User: The target is a bacterial PNPLA domain-containing protein.

Target sequence: MKKTYGIALSGGAVRGAAHIGVLKALEEYGIFPSVISGSSAGSIIGCFYAAGYSPAELEEIILDTNILSYLKPAMNLTALFSLEGLEKLIQQYIKVSDIAQLEKELYVCATNLNLGIPEYFAKGNLYEIISASSALPFIFKPVKIGDYVYVDGGIMDNLPVEPLLKKVDFIIGSEVNPLGVEKNFNNPVNILLRSFFLAVRANVEARKKYCNLFLQPPELRQIGLFSTWKIKDAIDIGYKYTKAVLKEYIKQE

Starting minibinder sequence: MAELPYEFFYLLFGGGSNDEVTSVLLKIVNAYAKEDSDEEENEKALNYFVKNPKDPDAIEKFFKHLSEKMPSVEQADAFILLALALLAKLQ

Computed backbone of the complex, before any changes:
Amino acid sequence: MKKTYGIALSGGAVRGAAHIGVLKALEEYGIFPSVISGSSAGSIIGCFYAAGYSPAELEEIILDTNILSYLKPAMNLTALFSLEGLEKLIQQYIKVSDIAQLEKELYVCATNLNLGIPEYFAKGNLYEIISASSALPFIFKPVKIGDYVYVDGGIMDNLPVEPLLKKVDFIIGSEVNPLGVEKNFNNPVNILLRSFFLAVRANVEARKKYCNLFLQPPELRQIGLFSTWKIKDAIDIGYKYTKAVLKEYIKQE
Amino acid sequence: MAELPYEFFYLLFGGGSNDEVTSVLLKIVNAYAKEDSDEEENEKALNYFVKNPKDPDAIEKFFKHLSEKMPSVEQADAFILLALALLAKLQ
């Protein structure tokens, strides 16, 4: 039987566009993941890829889309924006409403705030579950699904390898948040936020060992989480890095 | 650490106006921006965003401004998140 590939796609806001470049390079080398998992921005890229969009089609869609125009105001004290616009954008391109109906198998990670665990959705309303996975606290409104309240999956599992462990022969981790060295911590807000991101990074580090190939483009340090004008750069970074890694990986086989 | 105004904690836990939020954010931006940053430019970018938080143009201009004026990508992200959190409290 042919080797089966799964890919876990990390969150990372604008940096998540790099996953498109990663997938493009993988496909050029004959690697076509059949099982996809994702958190946050990774679940957004993941759901389009699982719906059958090629990396080239994904690049066209994201570059033609003004992401900031899809921000909707939230009407409460817990968030500035809602994810209603993201849901409408997905509905425009993906007409099936249940994750189980996608062409490829998809697992979406969201954080269950009530139980304090990551959950992996393989069925259910696609738009609602992607919103739950992408609901970063303070920026977006949390999403209620059934009896539970969900926030961004990356808080507890930003590299969701768990659903892939029993499904595929070869696991690829695509992680878009390389940490650089920071030298100046004279601002308590920067210390707090860096500490939060380091805690999130710990959940990724715990999962690297499950990846047969772990991809983390270092040049993504140059791409801010909110740098919407750098989406093309993020895609190119992901592509060039992955192509170079695959070239070396194949030589050693 | 000595450069974070105590007003930040008042606004985070108490209340405030757009003017008070703008004043605290401007103090923080001016304290940590690159040495060659223009305080008047920082104020204009911040006021435009604070007064138009749903306008895609104002949002992008603010993000670009902080990305250019902060000494690192992480510091720019941190101040953007701070600004969003304080503004969400006022909404």
């Amino acid at each position: 039987m042919k080797k089966t590939y799964g890919i876990a796609l990390s969150g990372g806001a604008v940096r998540g566009a790099a996953h498109i470049g990663v997938l493009k390079a993988l496909e050029e080398y004959g690697i076509f993941p059949s099982v996809i998992s994702g958190s946050s921005a990774g679940s957004i890229i993941g759901c389009f890829y699982a719906a059958g969009y090629s990396p080239a089609e994904l690049e066209e869609i994201i570059l033609d889309t003004n992401i900031l125009s899809y921000l909707k105001p939230a009407m409460n004290l817990t968030a500035l924006f809602s994810l209603e616009g993201l849901e409408k954008l997905i509905q425009q391109y993906i007409k099936v409403s249940d994750i189980a109906q996608l062409e490829k198998e998809l697992y979406v990670c969201a954080t269950n705030l009530n139980l304090g665990i990551p959950e992996y959705f393989a069925k259910g309303n696609l738009y609602e579950i992607i919103s739950a996975s992408s609901a970063l606290p303070f920026i977006f409104k949390p999403v209620k699904i059934g009896d539970y309240v969900y926030v961004d999956g990356g808080i507890m599992d930003n590299l969701p390898v768990e659903p892939l462990l029993k499904k595929v022969d070869f696991i690829i981790g695509s992680e878009v948040n390389p940490l650089g060295v920071e030298k100046n911590f004279n601002n308590p807000v920067n210390i707090l936020l860096r500490s939060f991101f380091l805690a999130v990074r710990a959940n990724v580090e715990a999962r690297k060992k499950y990846c047969n190939l772990f991809l983390q483009p270092p040049e993504l340090r140059q791409i801010g989480l909110f740098s919407t004008w750098k989406i093309k750069d993020a895609i190119d970074i992901g592509y060039k890095y992955t192509k170079a890694v695959l070239k070396e990986y194949i030589k050693q086989e | 650490m000595a450069e974070l105004p105590y007003e930040f904690f008042y606004l985070l836990f108490g209340g405030g106006s757009n003017d008070e939020v703008t004043s605290v954010l401007l103090k923080i931006v001016n304290a940590y921006a690159k040495e060659d940053s223009d305080e008047e430019e920082n104020e204009k970018a911040l006021n435009y965003f604070v007064k138009n938080p749903k306008d895609p143009d104002a949002i992008e201009k603010f993000f670009k401004h902080l990305s250019e004026k902060m000494p690192s990508v992480e510091q720019a992200d941190a101040f953007i998140l701070l600004a969003l959190a304080l503004l969400a409290k006022l909404q």

Expert: All structures and binding outcomes here are computed, not measured.

User: What is the binding outcome of mutating the binder's leucine 4 to methionine and alanine 78 to glutamate?

Expert: No meaningful shift is predicted, so the starting design remains the current lead. Position 4 has no steady target contact either way. Glu78 keeps alanine's contact with target Leu193 and adds a hydrogen bond to target Asn190, but binder Phe79 and Leu81 lose contacts, perhaps offsetting it.

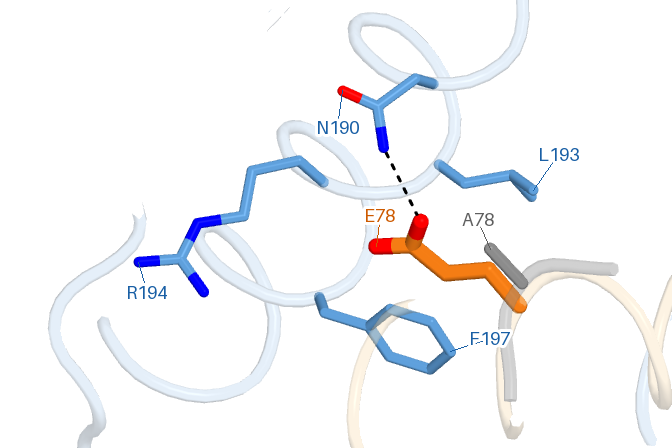
Alanine 78 to glutamate beside target Asn190 and Leu193, with the old side chain gray, the new one orange and target residues blue. In every panel, a dashed line is a polar contact in that particular model; some don't hold up in repeat predictions, and the text doesn't count them.

User: Would a mutant with aspartate 77 to glutamate and leucine 82 to lysine outcompete the current lead?

Expert: No, it is predicted to lose badly, with no reliable binding arrangement. In the lead, Asp77 forms a salt bridge with target Arg15 and hydrogen bonds to the backbone of target Leu225, while Leu82 rests on target Val189. A longer acid could misalign those bonds, and lysine puts a charge against a hydrophobic residue. Either might be responsible.

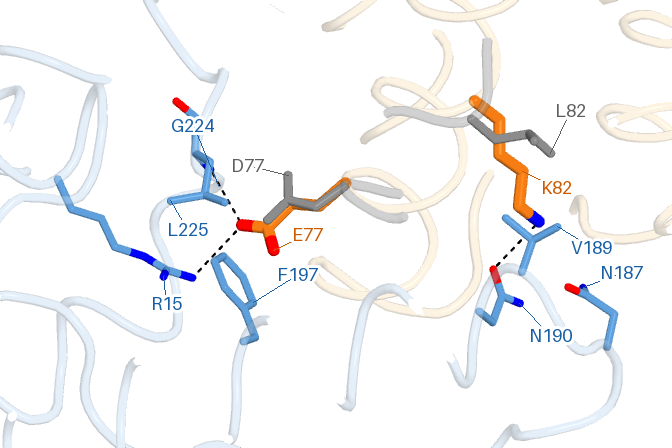
Aspartate 77 to glutamate and leucine 82 to lysine, with target Arg15, Val189 and Leu225.

User: Proline 53 to glutamate with alanine 88 to glycine would impair recognition of the target. True?

Expert: Not true; predicted recognition stays steady, and the lead is unchanged. Loop residue Pro53 only grazes target Phe81, and glutamate finds no lasting partner. Gly88 gives up most of alanine's packing against target Ala79 and Leu80, which seems dispensable here.

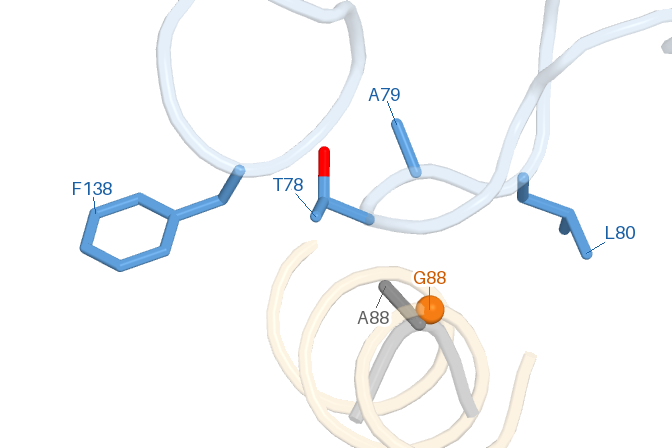
Alanine 88 to glycine near target Ala79 and Leu80.

User: What happens to binding with methionine 1 to phenylalanine and aspartate 77 to leucine?

Expert: A large reduction is predicted, and the mutant cannot be placed with confidence. Met1 merely brushes target Asn186, making position 77 the likelier cause: leucine can neither pair with target Arg15 nor accept a backbone hydrogen bond.

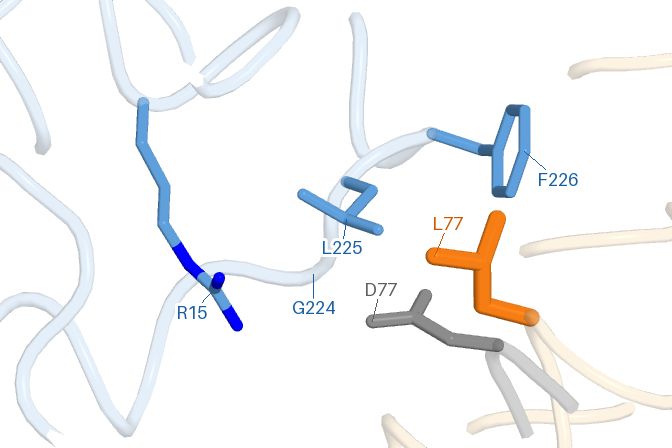
Aspartate 77 to leucine, overlaid on the earlier pose, with target Arg15 and Leu225.

User: Would serine 72 to glutamate with aspartate 77 to glutamate beat the current lead?

Expert: No, it is expected to fall far behind, without a dependable pose. Ser72, in a binder loop, hydrogen bonds to target Glu182, which a glutamate would probably repel. Lengthening Asp77 may also disturb its fit against the target's backbone.

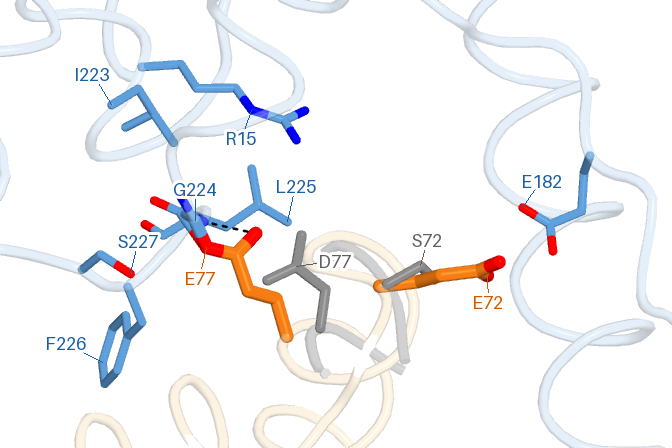
Serine 72 to glutamate and aspartate 77 to glutamate, with target Glu182, Arg15 and Leu225.

User: Isoleucine 28 to valine with proline 56 to alanine would weaken recognition. True?

Expert: Not true; it is predicted to hold level, so the lead stays. Position 28 has no steady target contact, and Ala56 sits against target Leu68 and Ser69 as proline does. A small nonpolar side chain appears sufficient there.

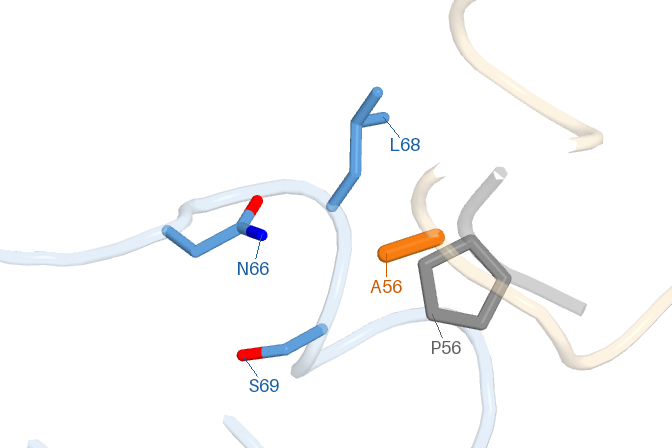
Proline 56 to alanine beside target Leu68 and Ser69.

User: What is the outcome of phenylalanine 9 to valine and leucine 82 to glutamine?

Expert: A large predicted improvement, making this mutant the current lead. Neither residue at position 9 steadily touches the target, and Gln82 meets target Val189 as leucine does. The binder shifts, however: its Leu12 reaches target Met75, Phe13 reaches target Phe138, and Pro56 reaches target Asn66, while some other contacts lapse. A smaller residue at 9 may let the first helix settle differently, but neither mutation is tested alone.

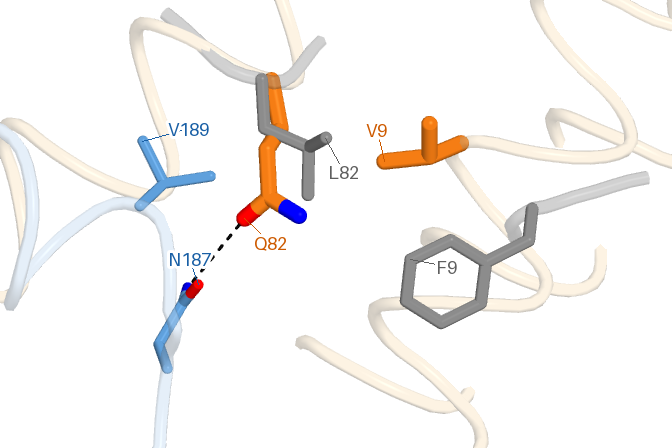
Phenylalanine 9 to valine and leucine 82 to glutamine, with the old binder overlaid on the new pose, near target Asn187 and Val189.

User: Would valine 73 to aspartate with aspartate 77 to glutamate outcompete this lead?

Expert: No, it is predicted to lose by a wide margin. Position 73 trades packing on target Gln222 for a backbone hydrogen bond to target Gly224. Glu77 keeps the bond to target Leu225 but leaves Gly224. The lead's new contacts through Leu12 and Phe13 disappear, so local hydrogen bonds may come at the expense of the overall fit.

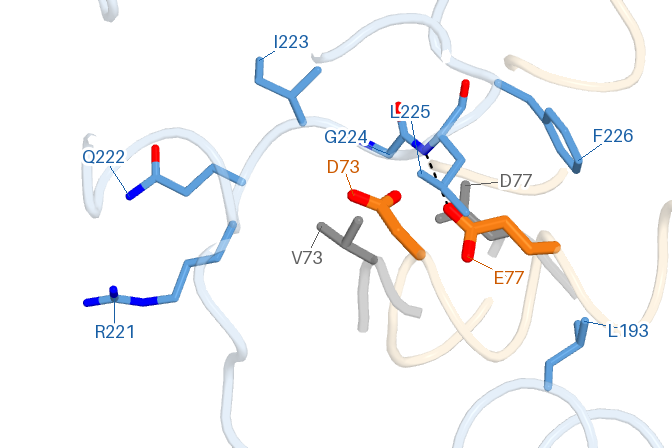
Valine 73 to aspartate and aspartate 77 to glutamate, with target Gln222, Gly224 and Leu225.

User: Aspartate 57 to methionine with aspartate 77 to tyrosine would impair recognition. True?

Expert: True, severely so in the prediction, which finds no convincing pose. Asp57 only skims target Asn66, whereas Asp77 nestles against target Gly224, Leu225 and Phe226. A tyrosine ring is probably too bulky for that spot.

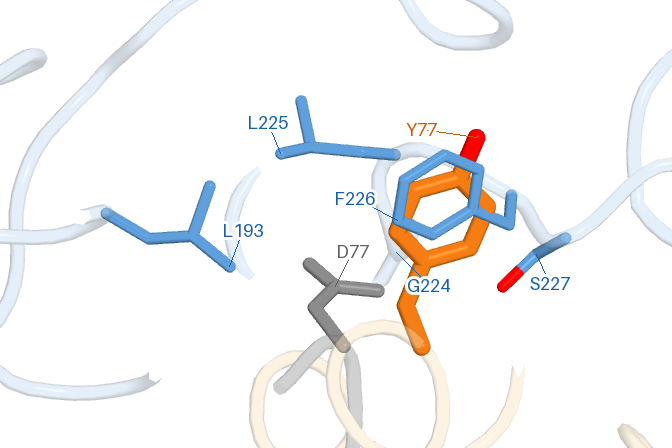
Aspartate 77 to tyrosine, overlaid on the earlier pose, with target Gly224, Leu225 and Phe226.

User: How does binding respond to phenylalanine 63 to valine and leucine 81 to asparagine?

Expert: It is predicted to drop sharply, leaving the binder's placement uncertain. Phe63 lies against target Leu68 and Trp229, and Leu81 sits among target Phe138, Ile139, Val189 and Leu193. Shrinking one and making the other polar likely strips away hydrophobic packing, though their shares cannot be separated.

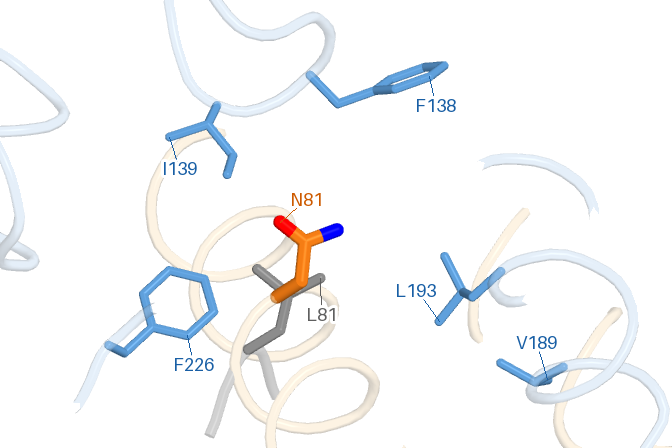
Leucine 81 to asparagine among target Phe138, Ile139, Val189 and Leu193.

User: Would isoleucine 59 to glutamate with glutamine 91 to tyrosine outdo the current lead?

Expert: No, it is expected to trail far behind. The pose shifts, with position 59 moving from target Leu68 to Leu71, and the terminal residue from target Pro73 to Leu77 and Phe81. Binder Pro56 also loses target Leu68. Putting a charge beside these leucines plausibly costs more than tyrosine's packing returns.

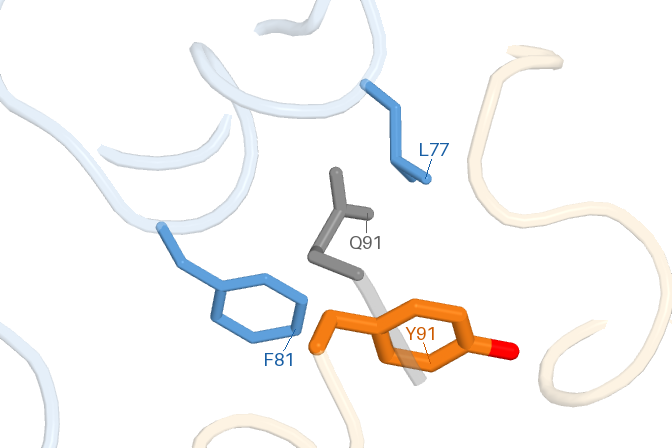
Glutamine 91 to tyrosine near target Leu77 and Phe81, with the old binder overlaid on the new pose.

User: Phenylalanine 13 to tryptophan with alanine 88 to methionine would hurt recognition. True?

Expert: True, predicted recognition is impaired. Trp13 loses phenylalanine's hold on target Met75 and Phe138. Met88 keeps target Met75 and Phe81 but swaps Leu80 for Pro73. Binder Leu12 and Lys89 also leave target Met75, suggesting that extra bulk disrupts this patch.

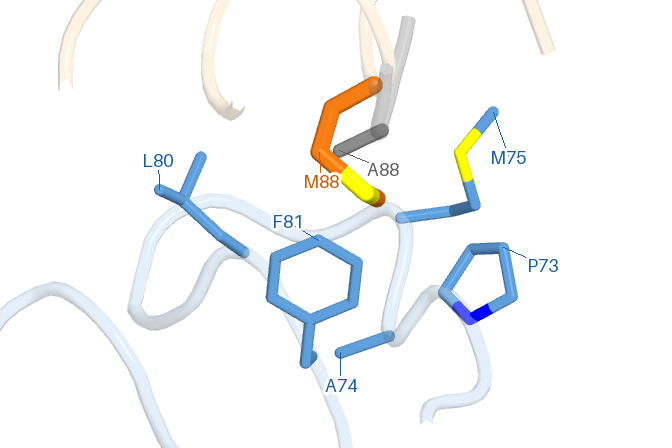
Alanine 88 to methionine with target Pro73, Met75, Leu80 and Phe81.

User: What is the effect of glutamate 74 to aspartate and glutamine 75 to histidine?

Expert: A large predicted reduction. Asp74 loses glutamate's salt bridge with target Arg194, probably for lack of reach, yet stays near the like charge of target Glu182. His75 engages target Asn184 and Asn190, which glutamine hardly touches, but the pair still fares poorly.

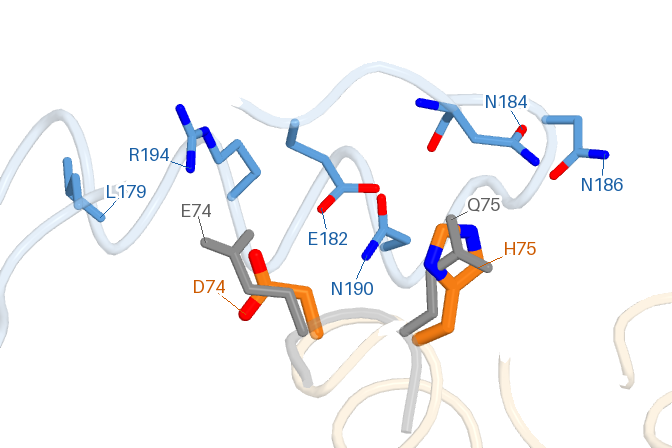
Glutamate 74 to aspartate and glutamine 75 to histidine, with target Glu182, Asn184, Asn190 and Arg194.

User: Would phenylalanine 13 to tyrosine with leucine 87 to glutamate outcompete the current lead?

Expert: No, it is predicted to lose. Tyr13 leaves target Met75 and Phe138 and only grazes target Asn76 and Leu80. Glu87 gives up most of leucine's contact with target Phe81. Both add polarity where the target seems to prefer nonpolar partners.

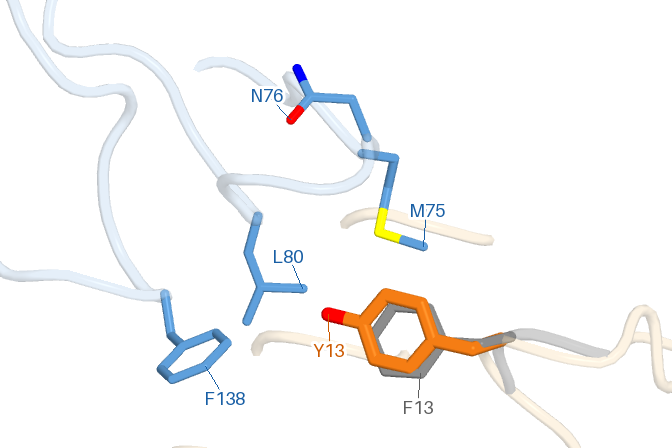
Phenylalanine 13 to tyrosine with target Met75, Asn76, Leu80 and Phe138.

User: Alanine 78 to serine with glutamine 82 to leucine would impair recognition. True?

Expert: Not true; predicted recognition improves, and this becomes the current lead. Ser78 keeps alanine's contacts with target Val189 and Asn190 and adds a hydrogen bond to target Asn187, as does binder Gln75. The restored Leu82 offers target Val189 a hydrophobic partner, and binder Pro5 joins it. Either mutation could contribute. Leucine's success here also hints that Val9 drives the earlier gain.

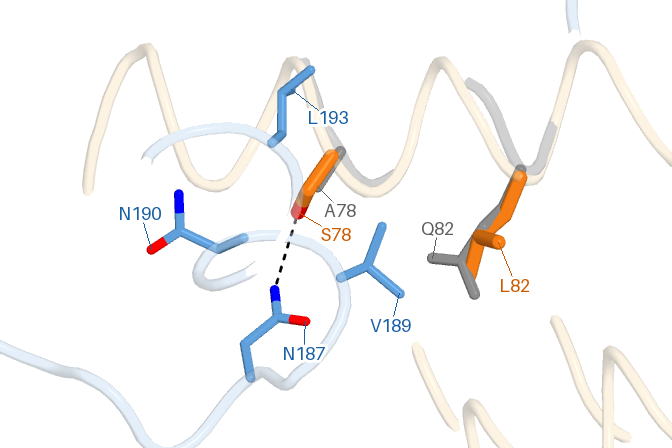
Alanine 78 to serine and glutamine 82 to leucine, with target Asn187, Val189 and Asn190.

User: What is the binding outcome of alanine 2 to asparagine and aspartate 77 to phenylalanine?

Expert: A large predicted reduction, with no trustworthy pose. Ala2 scarcely meets target Asn186 and Pro188. Phe77 is the likelier cause, since its ring cannot reproduce aspartate's hydrogen bond to target Leu225 and may crowd that loop.

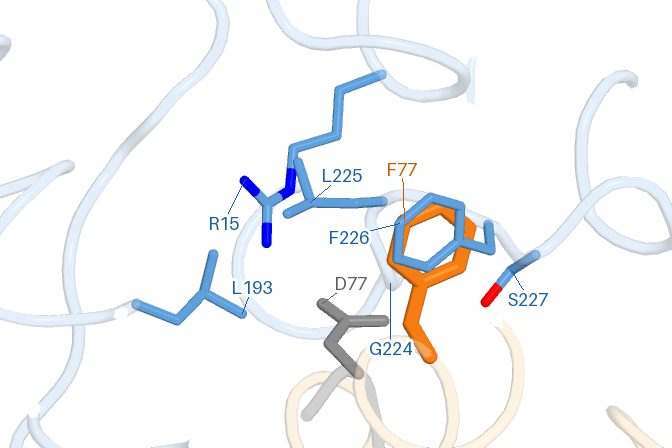
Aspartate 77 to phenylalanine, overlaid on the earlier pose, with target Gly224, Leu225 and Phe226.

User: Which design is best overall?

Expert: The one carrying phenylalanine 9 to valine and alanine 78 to serine, with position 82 back at leucine. It is predicted to bind far better than the start, with a confidently modelled interface.

Its sequence: MAELPYEFVYLLFGGGSNDEVTSVLLKIVNAYAKEDSDEEENEKALNYFVKNPKDPDAIEKFFKHLSEKMPSVEQADSFILLALALLAKLQ

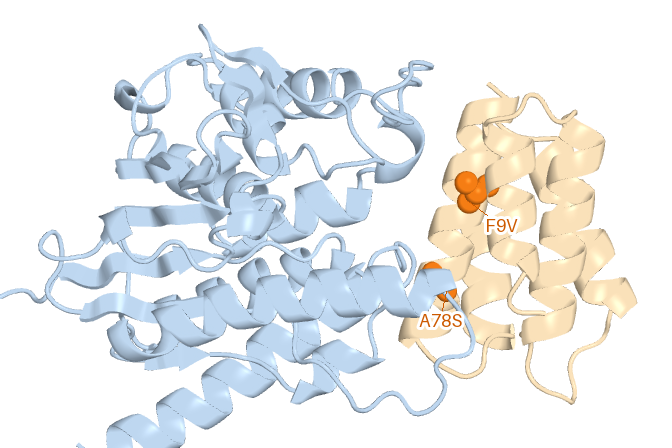
The final complex, with the target pale blue, the binder pale orange and side chains differing from the start as orange spheres.

User: What does this target want from a binder?

Expert: The predictions favor precisely sized polar residues alongside broad hydrophobic packing. Binder Asp77 fits the target's backbone at Leu225. Every mutant replacing it fares far worse, even with glutamate, though each carries a second mutation. Glu74 has the reach for target Arg194, while Ser72 suits target Glu182 and Ser78 suits target Asn187.

On the nonpolar side, the predictions favor binder Phe13 and Leu81 against target Phe138, Ile59 against target Leu68, Phe63 against target Trp229, Leu82 against target Val189, and Leu87 against target Phe81. Valine appears preferable to phenylalanine at binder position 9, despite making no steady target contact.

They argue against enlarging binder residues 13 or 77, shortening 74, placing an acid at 72 or 73, and putting polar side chains at 59, 81 or 87. An added hydrogen bond seems to help only when the surrounding fit survives.